# Side-chain changes in a minibinder against ferrous iron transport protein A

The binder covered a surface of bacterial ferrous iron transport protein A made of a short helix, the loop after it and an exposed strand edge. Nonpolar side chains lay across the middle, with arginines on either side.

Target sequence: MQLGDMKMGTLGRIVRIQPGETLYRHRLISMGLLPGTEFIVSHIAPLGDPVEITVRGFSLSLRKGEASILTVEQVSA

Starting binder, 75 residues: HRSASEIMREVMSLAEAAGSEMALEMAREQARVLEREFSSERIKREIAREFLKVIRAILAAGGGRPHFTLADLDQ

Predicted complex (target, then binder):
Amino acid sequence: MQLGDMKMGTLGRIVRIQPGETLYRHRLISMGLLPGTEFIVSHIAPLGDPVEITVRGFSLSLRKGEASILTVEQVSA
Amino acid sequence: HRSASEIMREVMSLAEAAGSEMALEMAREQARVLEREFSSERIKREIAREFLKVIRAILAAGGGRPHFTLADLDQ
């Protein structure tokens, strides 16, 4: 699923980042966002963009285009 | 010029000096990804330099949680 499909307050995990030499991919990896990284959707702006996620160490606001390269899954525990 | 490996050693040294097991674990995972997922030294150095900025911000927050956008890395 994509990050934009998740609801505020849910726990998720990054399954994969879209492959390729894209600026967004390199920046997300530069922040330590990797396959297996767990996060919480901590805020969703009223229009659905941006979405804030909270990981261990920091929080990050992602615009829809930036978030679209993440494949995520919900974590039920 | 410092290699990606040299930059990542600096990151690990900073994490150790700060006593941050979280930052050290983050750095170990990052080093593994750079070795496994990237072949271009130029790209690895770029990623490592930006990661160093992130780690410095986390350590400077002193247990707090800094907030980023992707534009912040360009600046």
């Amino acid at each position: 699923m994509q990050l934009g499909d998740m609801k505020m307050g849910t726990l998720g995990r990054i399954v994969r980042i879209q492959p390729g030499e894209t600026l967004y991919r390199h920046r997300l990896i530069s922040m330590g966002l990797l396959p297996g990284t767990e996060f919480i959707v901590s805020h969703i702006a009223p229009l659905g963009d941006p979405v804030e996620i909270t990981v261990r160490g920091f929080s990050l606001s992602l615009r829809k285009g930036e978030a679209s390269i993440l494949t995520v899954e919900q974590v039920s525990a | 010029h410092r290699s990606a490996s040299e930059i990542m050693r600096e990151v690990m040294s900073l994490a150790e000096a700060a006593g941050s097991e979280m930052a050290l674990e983050m750095a170990r995972e990052q080093a593994r990804v750079l070795e496994r997922e990237f072949s271009s030294e130029r790209i690895k150095r770029e990623i490592a330099r930006e990661f160093l900025k992130v780690i410095r911000a986390i350590l400077a927050a002193g247990g707090g949680r800094p907030h980023f956008t992707l534009a912040d890395l360009d600046q």

All structures and outcomes were computed rather than measured, with each change assessed from a model of the complex. Each candidate was compared with the reference, the best design up to that point. All changes were made in the binder, and residues of the target are marked as such.

## Phe68Asp + Asp74Gly

This candidate was far less likely to bind, by the model, and was set aside. Phe68, on the binder's strand, had rested against target Met31 and Phe58, while Asp74 had formed a salt bridge with target Arg27. The candidate could not be placed reliably. A charge in a nonpolar site was a plausible cause, although the two changes were not separated.

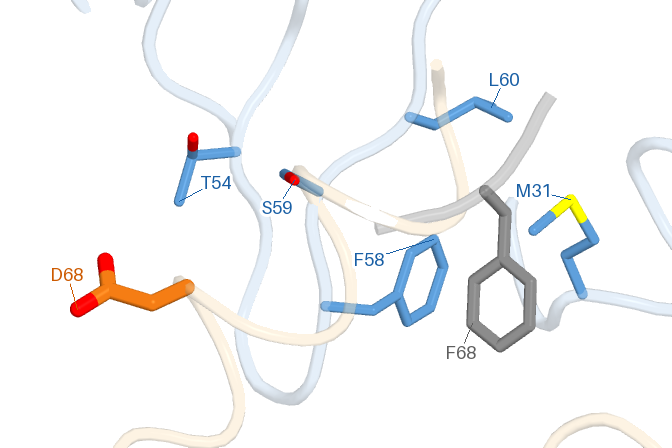
Phe68Asp laid onto the earlier pose near target Met31, Phe58 and Ser59, with the old side chain gray, the new one orange and target residues blue. Each close-up shows one of several predicted models, with close polar atoms joined by dashes; the text follows the consensus of the predictions, so the two can differ.

## Arg56Lys

Arg56Lys was predicted to be tolerated, and the starting design remained the reference. Neither side chain at this position in the binder's third helix made lasting contact with the target, and both carried a positive charge.

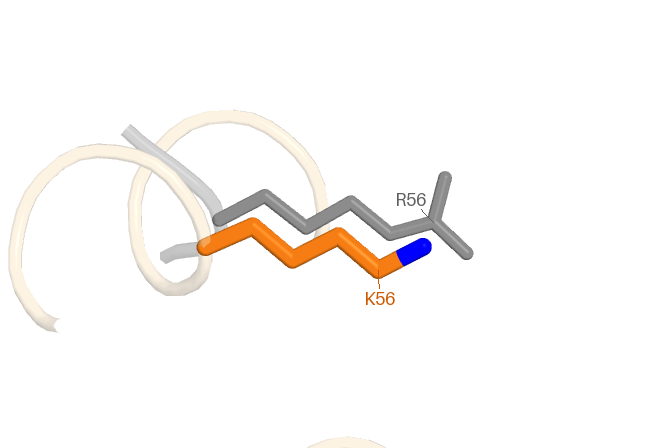
Arg56Lys in the binder, with no target residue near enough to draw.

## Ile47Glu + Gly64Tyr

The pair was predicted to be severely damaging and was dropped. Ile47, in the third helix, had lain against target His26 and Ser30, whereas loop residue Gly64 had only grazed target Gly57. No dependable arrangement of the complex emerged. Either burying a carboxylate or replacing a flexible glycine could have been responsible.

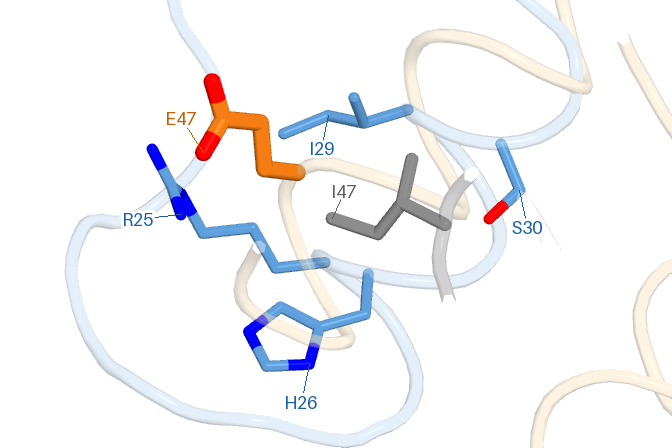
Ile47Glu superimposed on the earlier pose, beside target Arg25, His26, Ile29 and Ser30.

## Val33Leu

By the score, Val33Leu was level with the reference, which stayed in place. Valine, in the second helix, had touched target Leu34. Leucine also reached target Ile29, but this modest extension of nonpolar contact brought no evident benefit.

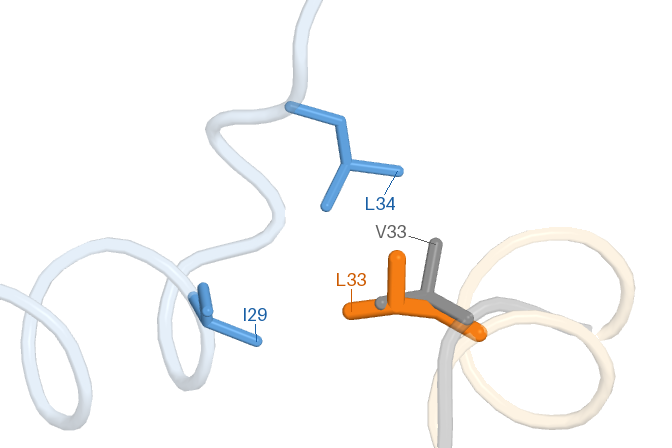
Val33Leu beside target Ile29 and Leu34.

## Val33Tyr

With Val33Tyr, the binder was predicted to bind much more tightly, and it became the reference. Tyrosine spanned target Ile29, Leu34 and Pro35, and binder Phe51 gained contact with target Gly32. Since leucine had reached target Ile29 without benefit, the gain probably came from a broad ring covering the patch as far as the proline.

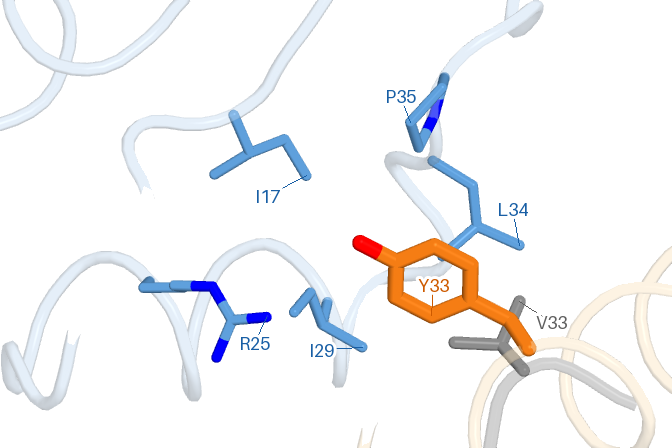
Val33Tyr with target Ile29, Leu34 and Pro35 among its neighbours.

## Gln30Met

Gln30Met left predicted binding about the same and was not retained. Glutamine, in the second helix, had formed a hydrogen bond to the backbone of target Ile29. Methionine instead nestled against target Ile29, Ser30 and Leu34, while binder Phe51 lost contact with target Gly32. The added packing apparently offset the losses.

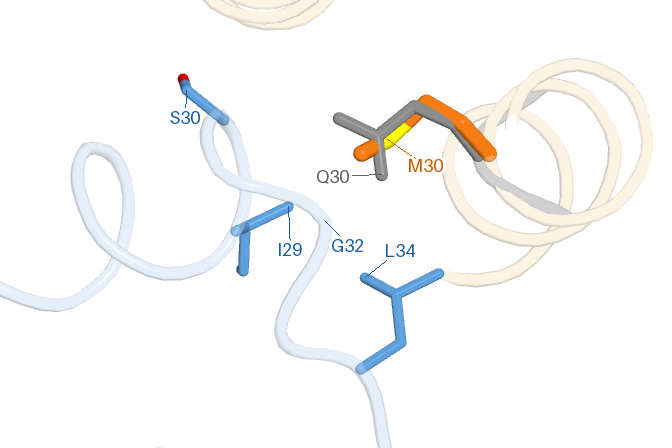
Gln30Met near target Ile29, Ser30, Gly32 and Leu34.

## Glu50Asn + Asp74His

This candidate was superior by the score, and both changes joined Tyr33 in the reference. Position 50, in the third helix, only brushed target Ser30 before and after. In the terminal loop, His74 lay against target Arg27 in place of the salt bridge. An exposed ion pair can be worth little in water, which may have made the exchange affordable, but neither change could be credited alone.

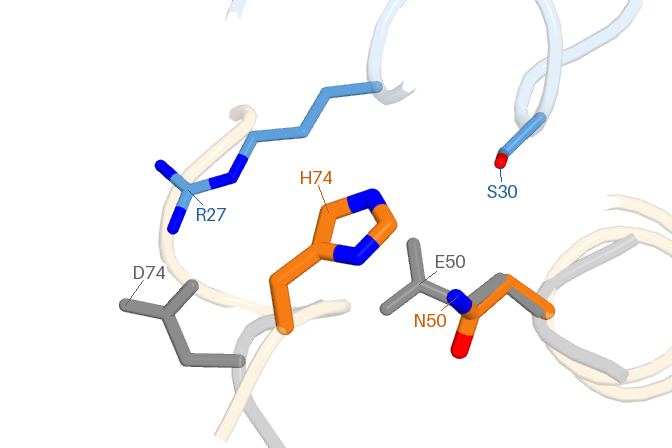
Asp74His and Glu50Asn with target Arg27 and Ser30.

## Phe68Leu

The model rated Phe68Leu about as likely to bind as the reference, so phenylalanine stayed. Leucine preserved the contacts with target Met31 and Phe58 and the backbone hydrogen bonds to target Ser59 and Ser61, amid small shifts nearby. An aromatic ring therefore seemed dispensable here.

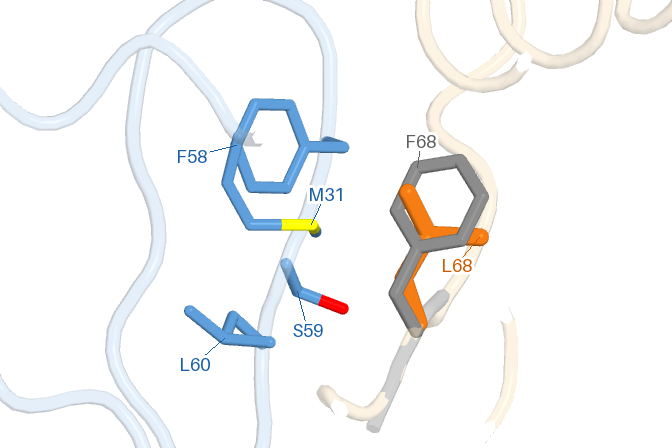
Phe68Leu beside target Met31, Phe58, Ser59 and Leu60.

## Gln30Asn + Asn50Ser

The resulting binder was predicted to bind more weakly and was not kept. Asn30 still formed a hydrogen bond to the backbone of target Ile29, and Ser50 remained at the fringe of target Ser30. Both side chains were shorter, but the contacts did not explain the decline.

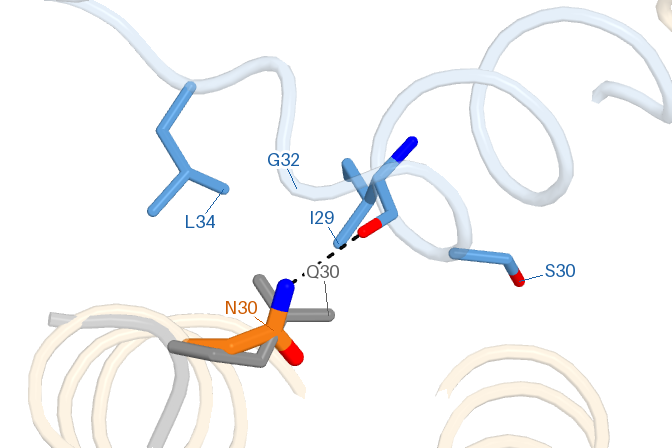
Gln30Asn near target Ile29, Ser30, Gly32 and Leu34.

## Met26Trp + Phe38Ile

Far inferior by the score, this candidate was discarded. Met26, in the second helix, had touched target Arg56; tryptophan added target Gly32 and Phe58, including a hydrogen bond to the glycine backbone. However, loop residue Phe38 had covered target Arg25, His26 and Ile29, a surface that isoleucine scarcely reached. Several contacts elsewhere also disappeared. Loss of the phenyl ring, crowding by tryptophan, or both may have outweighed the new interactions.

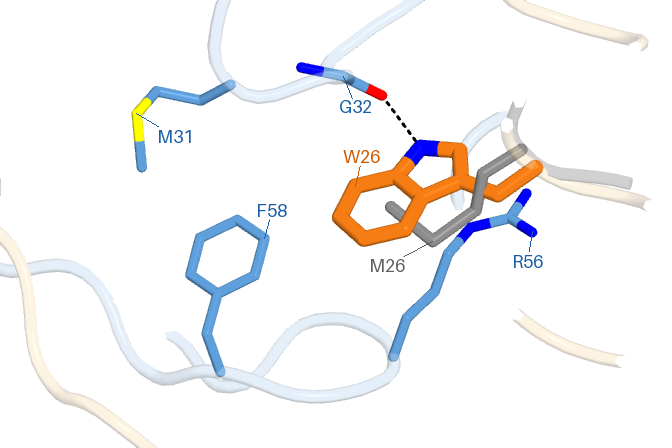
Met26Trp with target Met31, Gly32, Arg56 and Phe58.

## Met22Trp + Phe51His

Together these changes were predicted to be damaging, and the reference stood. Trp22 kept methionine's contacts with target Arg56 and Gly57. His51, in the third helix, traded packing across target Ser30, Met31 and Gly32 for a hydrogen bond to the serine backbone. Binder Glu29 also lost a salt bridge to target Arg56. A polar ring may have suited this site poorly, though the bulkier residue 22 could have contributed.

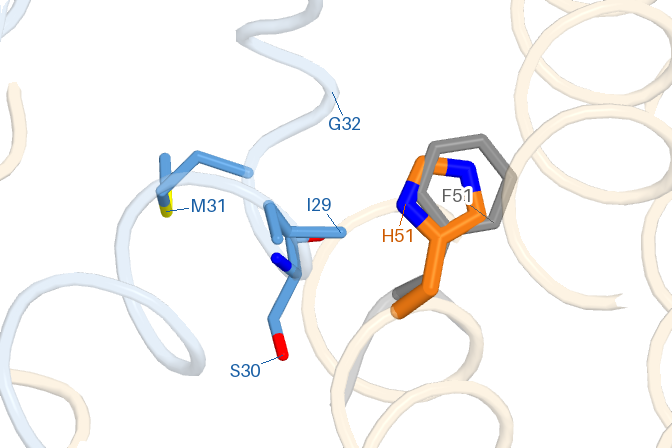
Phe51His beside target Ile29, Ser30, Met31 and Gly32.

## Met26Ile + Phe68Ile

This combination was predicted to bind much more weakly and was rejected. Ile26 still touched target Arg56, and Ile68 still met target Met31 and Phe58. However, the backbone hydrogen bond from position 68 to target Ser61 vanished, and binder Leu70 lost target Leu60 and Leu62. Because leucine had been tolerated at 68, branching next to the backbone may have disturbed strand pairing, although an effect of Ile26 on its helix could not be excluded.

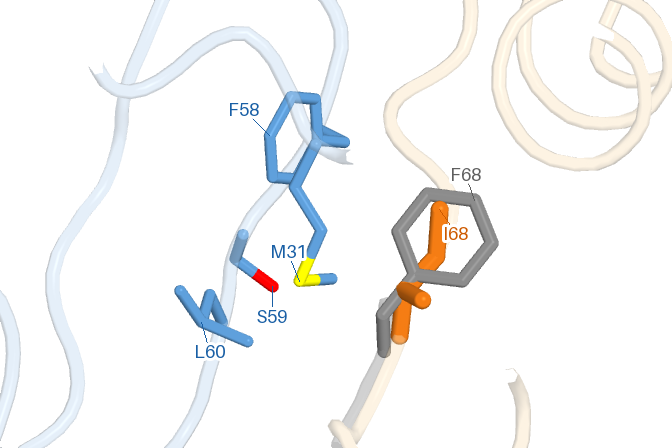
Phe68Ile near target Met31, Phe58, Ser59 and Leu60.

## Gln30Met + Arg65Trp

By the model, this candidate was less likely to bind, and it was passed over. Met30 again replaced a hydrogen bond with packing, while Trp65 on the strand touched target Thr54, Gly57 and Phe58 just as arginine had. The neutral result for Gln30Met alone cast suspicion on tryptophan, but it came from an earlier reference, and the contacts offered no clear cause.

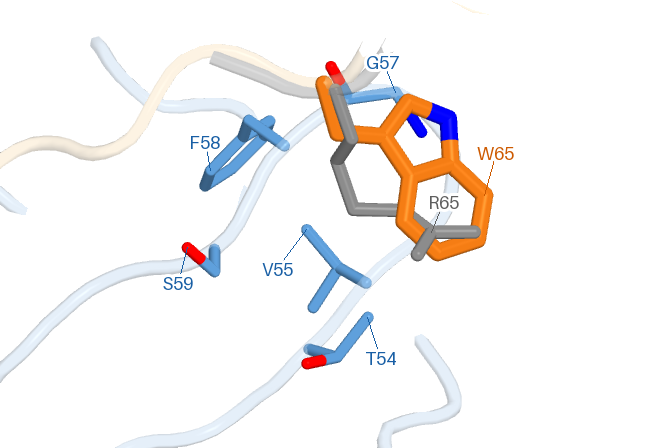
Arg65Trp with target Thr54, Gly57 and Phe58 among its neighbours.

## Glu25Phe + Phe51Leu

These changes were predicted to be highly damaging, and neither was carried forward. Phe25, in the second helix, touched target Arg56 but could not replace glutamate's salt bridge, and the bridge from binder Glu29 disappeared too. Leu51 merely skimmed target Ser30, where phenylalanine had covered target Ser30 through Gly32. Lost charge pairing and lost packing were both plausible causes.

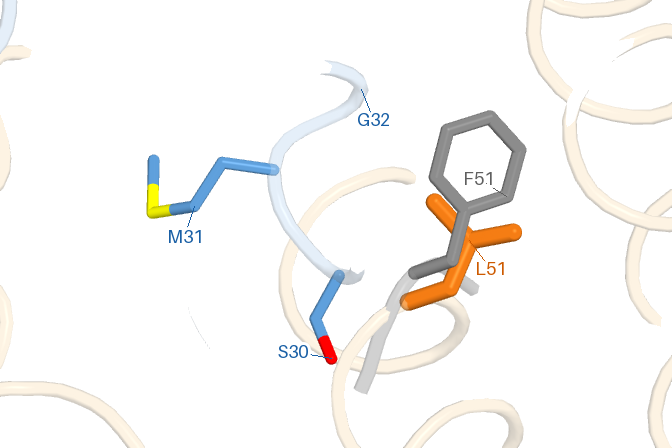
Phe51Leu beside target Ser30, Met31 and Gly32.

## Asn50Ile + Pro66Leu

The pair was predicted to be advantageous and was adopted into the reference. Ile50 settled against target Ser30, which asparagine had hardly touched. On the strand, Leu66 kept proline's contact with target Phe58 and its backbone pairing with target Ser59, and added a hydrogen bond to that serine. Unlike proline, leucine has a backbone NH to donate. Either change may have helped, even as binder Arg65 lost its packing on the target.

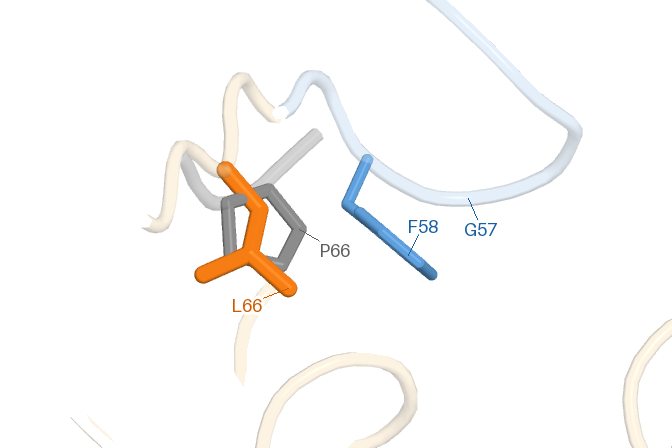
Pro66Leu near target Gly57 and Phe58.

## Leu66Pro + His74Asp

Restoring these two starting residues gave a candidate far inferior by the score, leaving the reference unchanged. Pro66 gave up the added hydrogen bond to target Ser59, and binder Ile58 lost target Phe58. Asp74 regained its salt bridge with target Arg27, and Ile50 was still present, but they did not compensate. This suggested that Leu66, His74 or both mattered to the earlier gains.

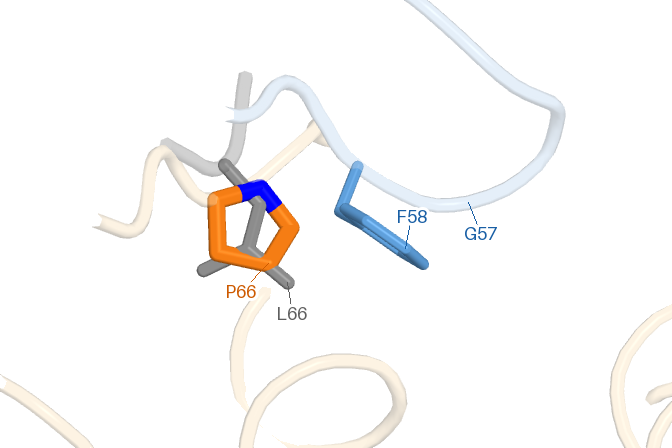
Leu66Pro near target Gly57 and Phe58.

## Val33Tyr + Glu50Ile + Pro66Leu + Asp74His

The best design overall carried these four changes from the start. It was predicted to bind much more tightly than the starting binder, and its interface was modelled with confidence.

Final binder: HRSASEIMREVMSLAEAAGSEMALEMAREQARYLEREFSSERIKREIARIFLKVIRAILAAGGGRLHFTLADLHQ

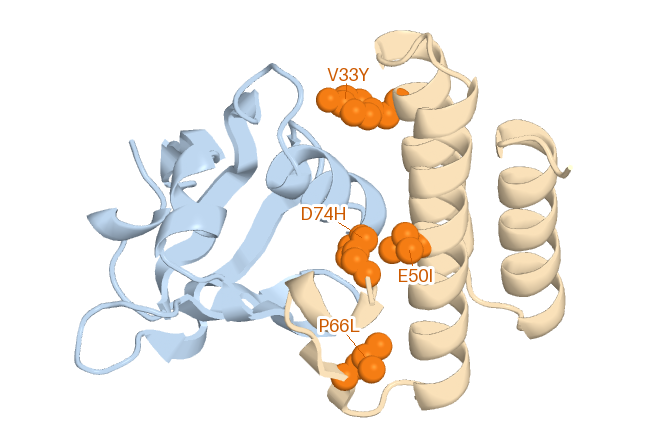
The final complex, with the target pale blue, the binder pale orange and side chains that differ from the start as orange spheres.

Over the target's helix and adjoining loop, the predictions favored broad aromatic side chains. The clearest case was binder Tyr33, covering target Ile29, Leu34 and Pro35. Paired changes also supported phenylalanine at binder positions 38 and 51 and isoleucine at 47 and 50, though less directly.

Along the target's strand, the predictions favored intact backbone pairing with target Ser59 and Ser61, with leucine at binder position 66 and phenylalanine or leucine at 68. At the flanks, the best design held Glu25 and Glu29 against target Arg56, whereas His74 sufficed at target Arg27 without a salt bridge.

The features to avoid, all inferred from paired changes, were negative charge at binder positions 47 and 68, isoleucine at 68, proline at 66, smaller or more polar replacements for Phe38 and Phe51, and loss of the acid at 25. Tryptophan at 22, 26 or 65 appeared only in candidates predicted to bind more weakly, so added bulk offered no general advantage.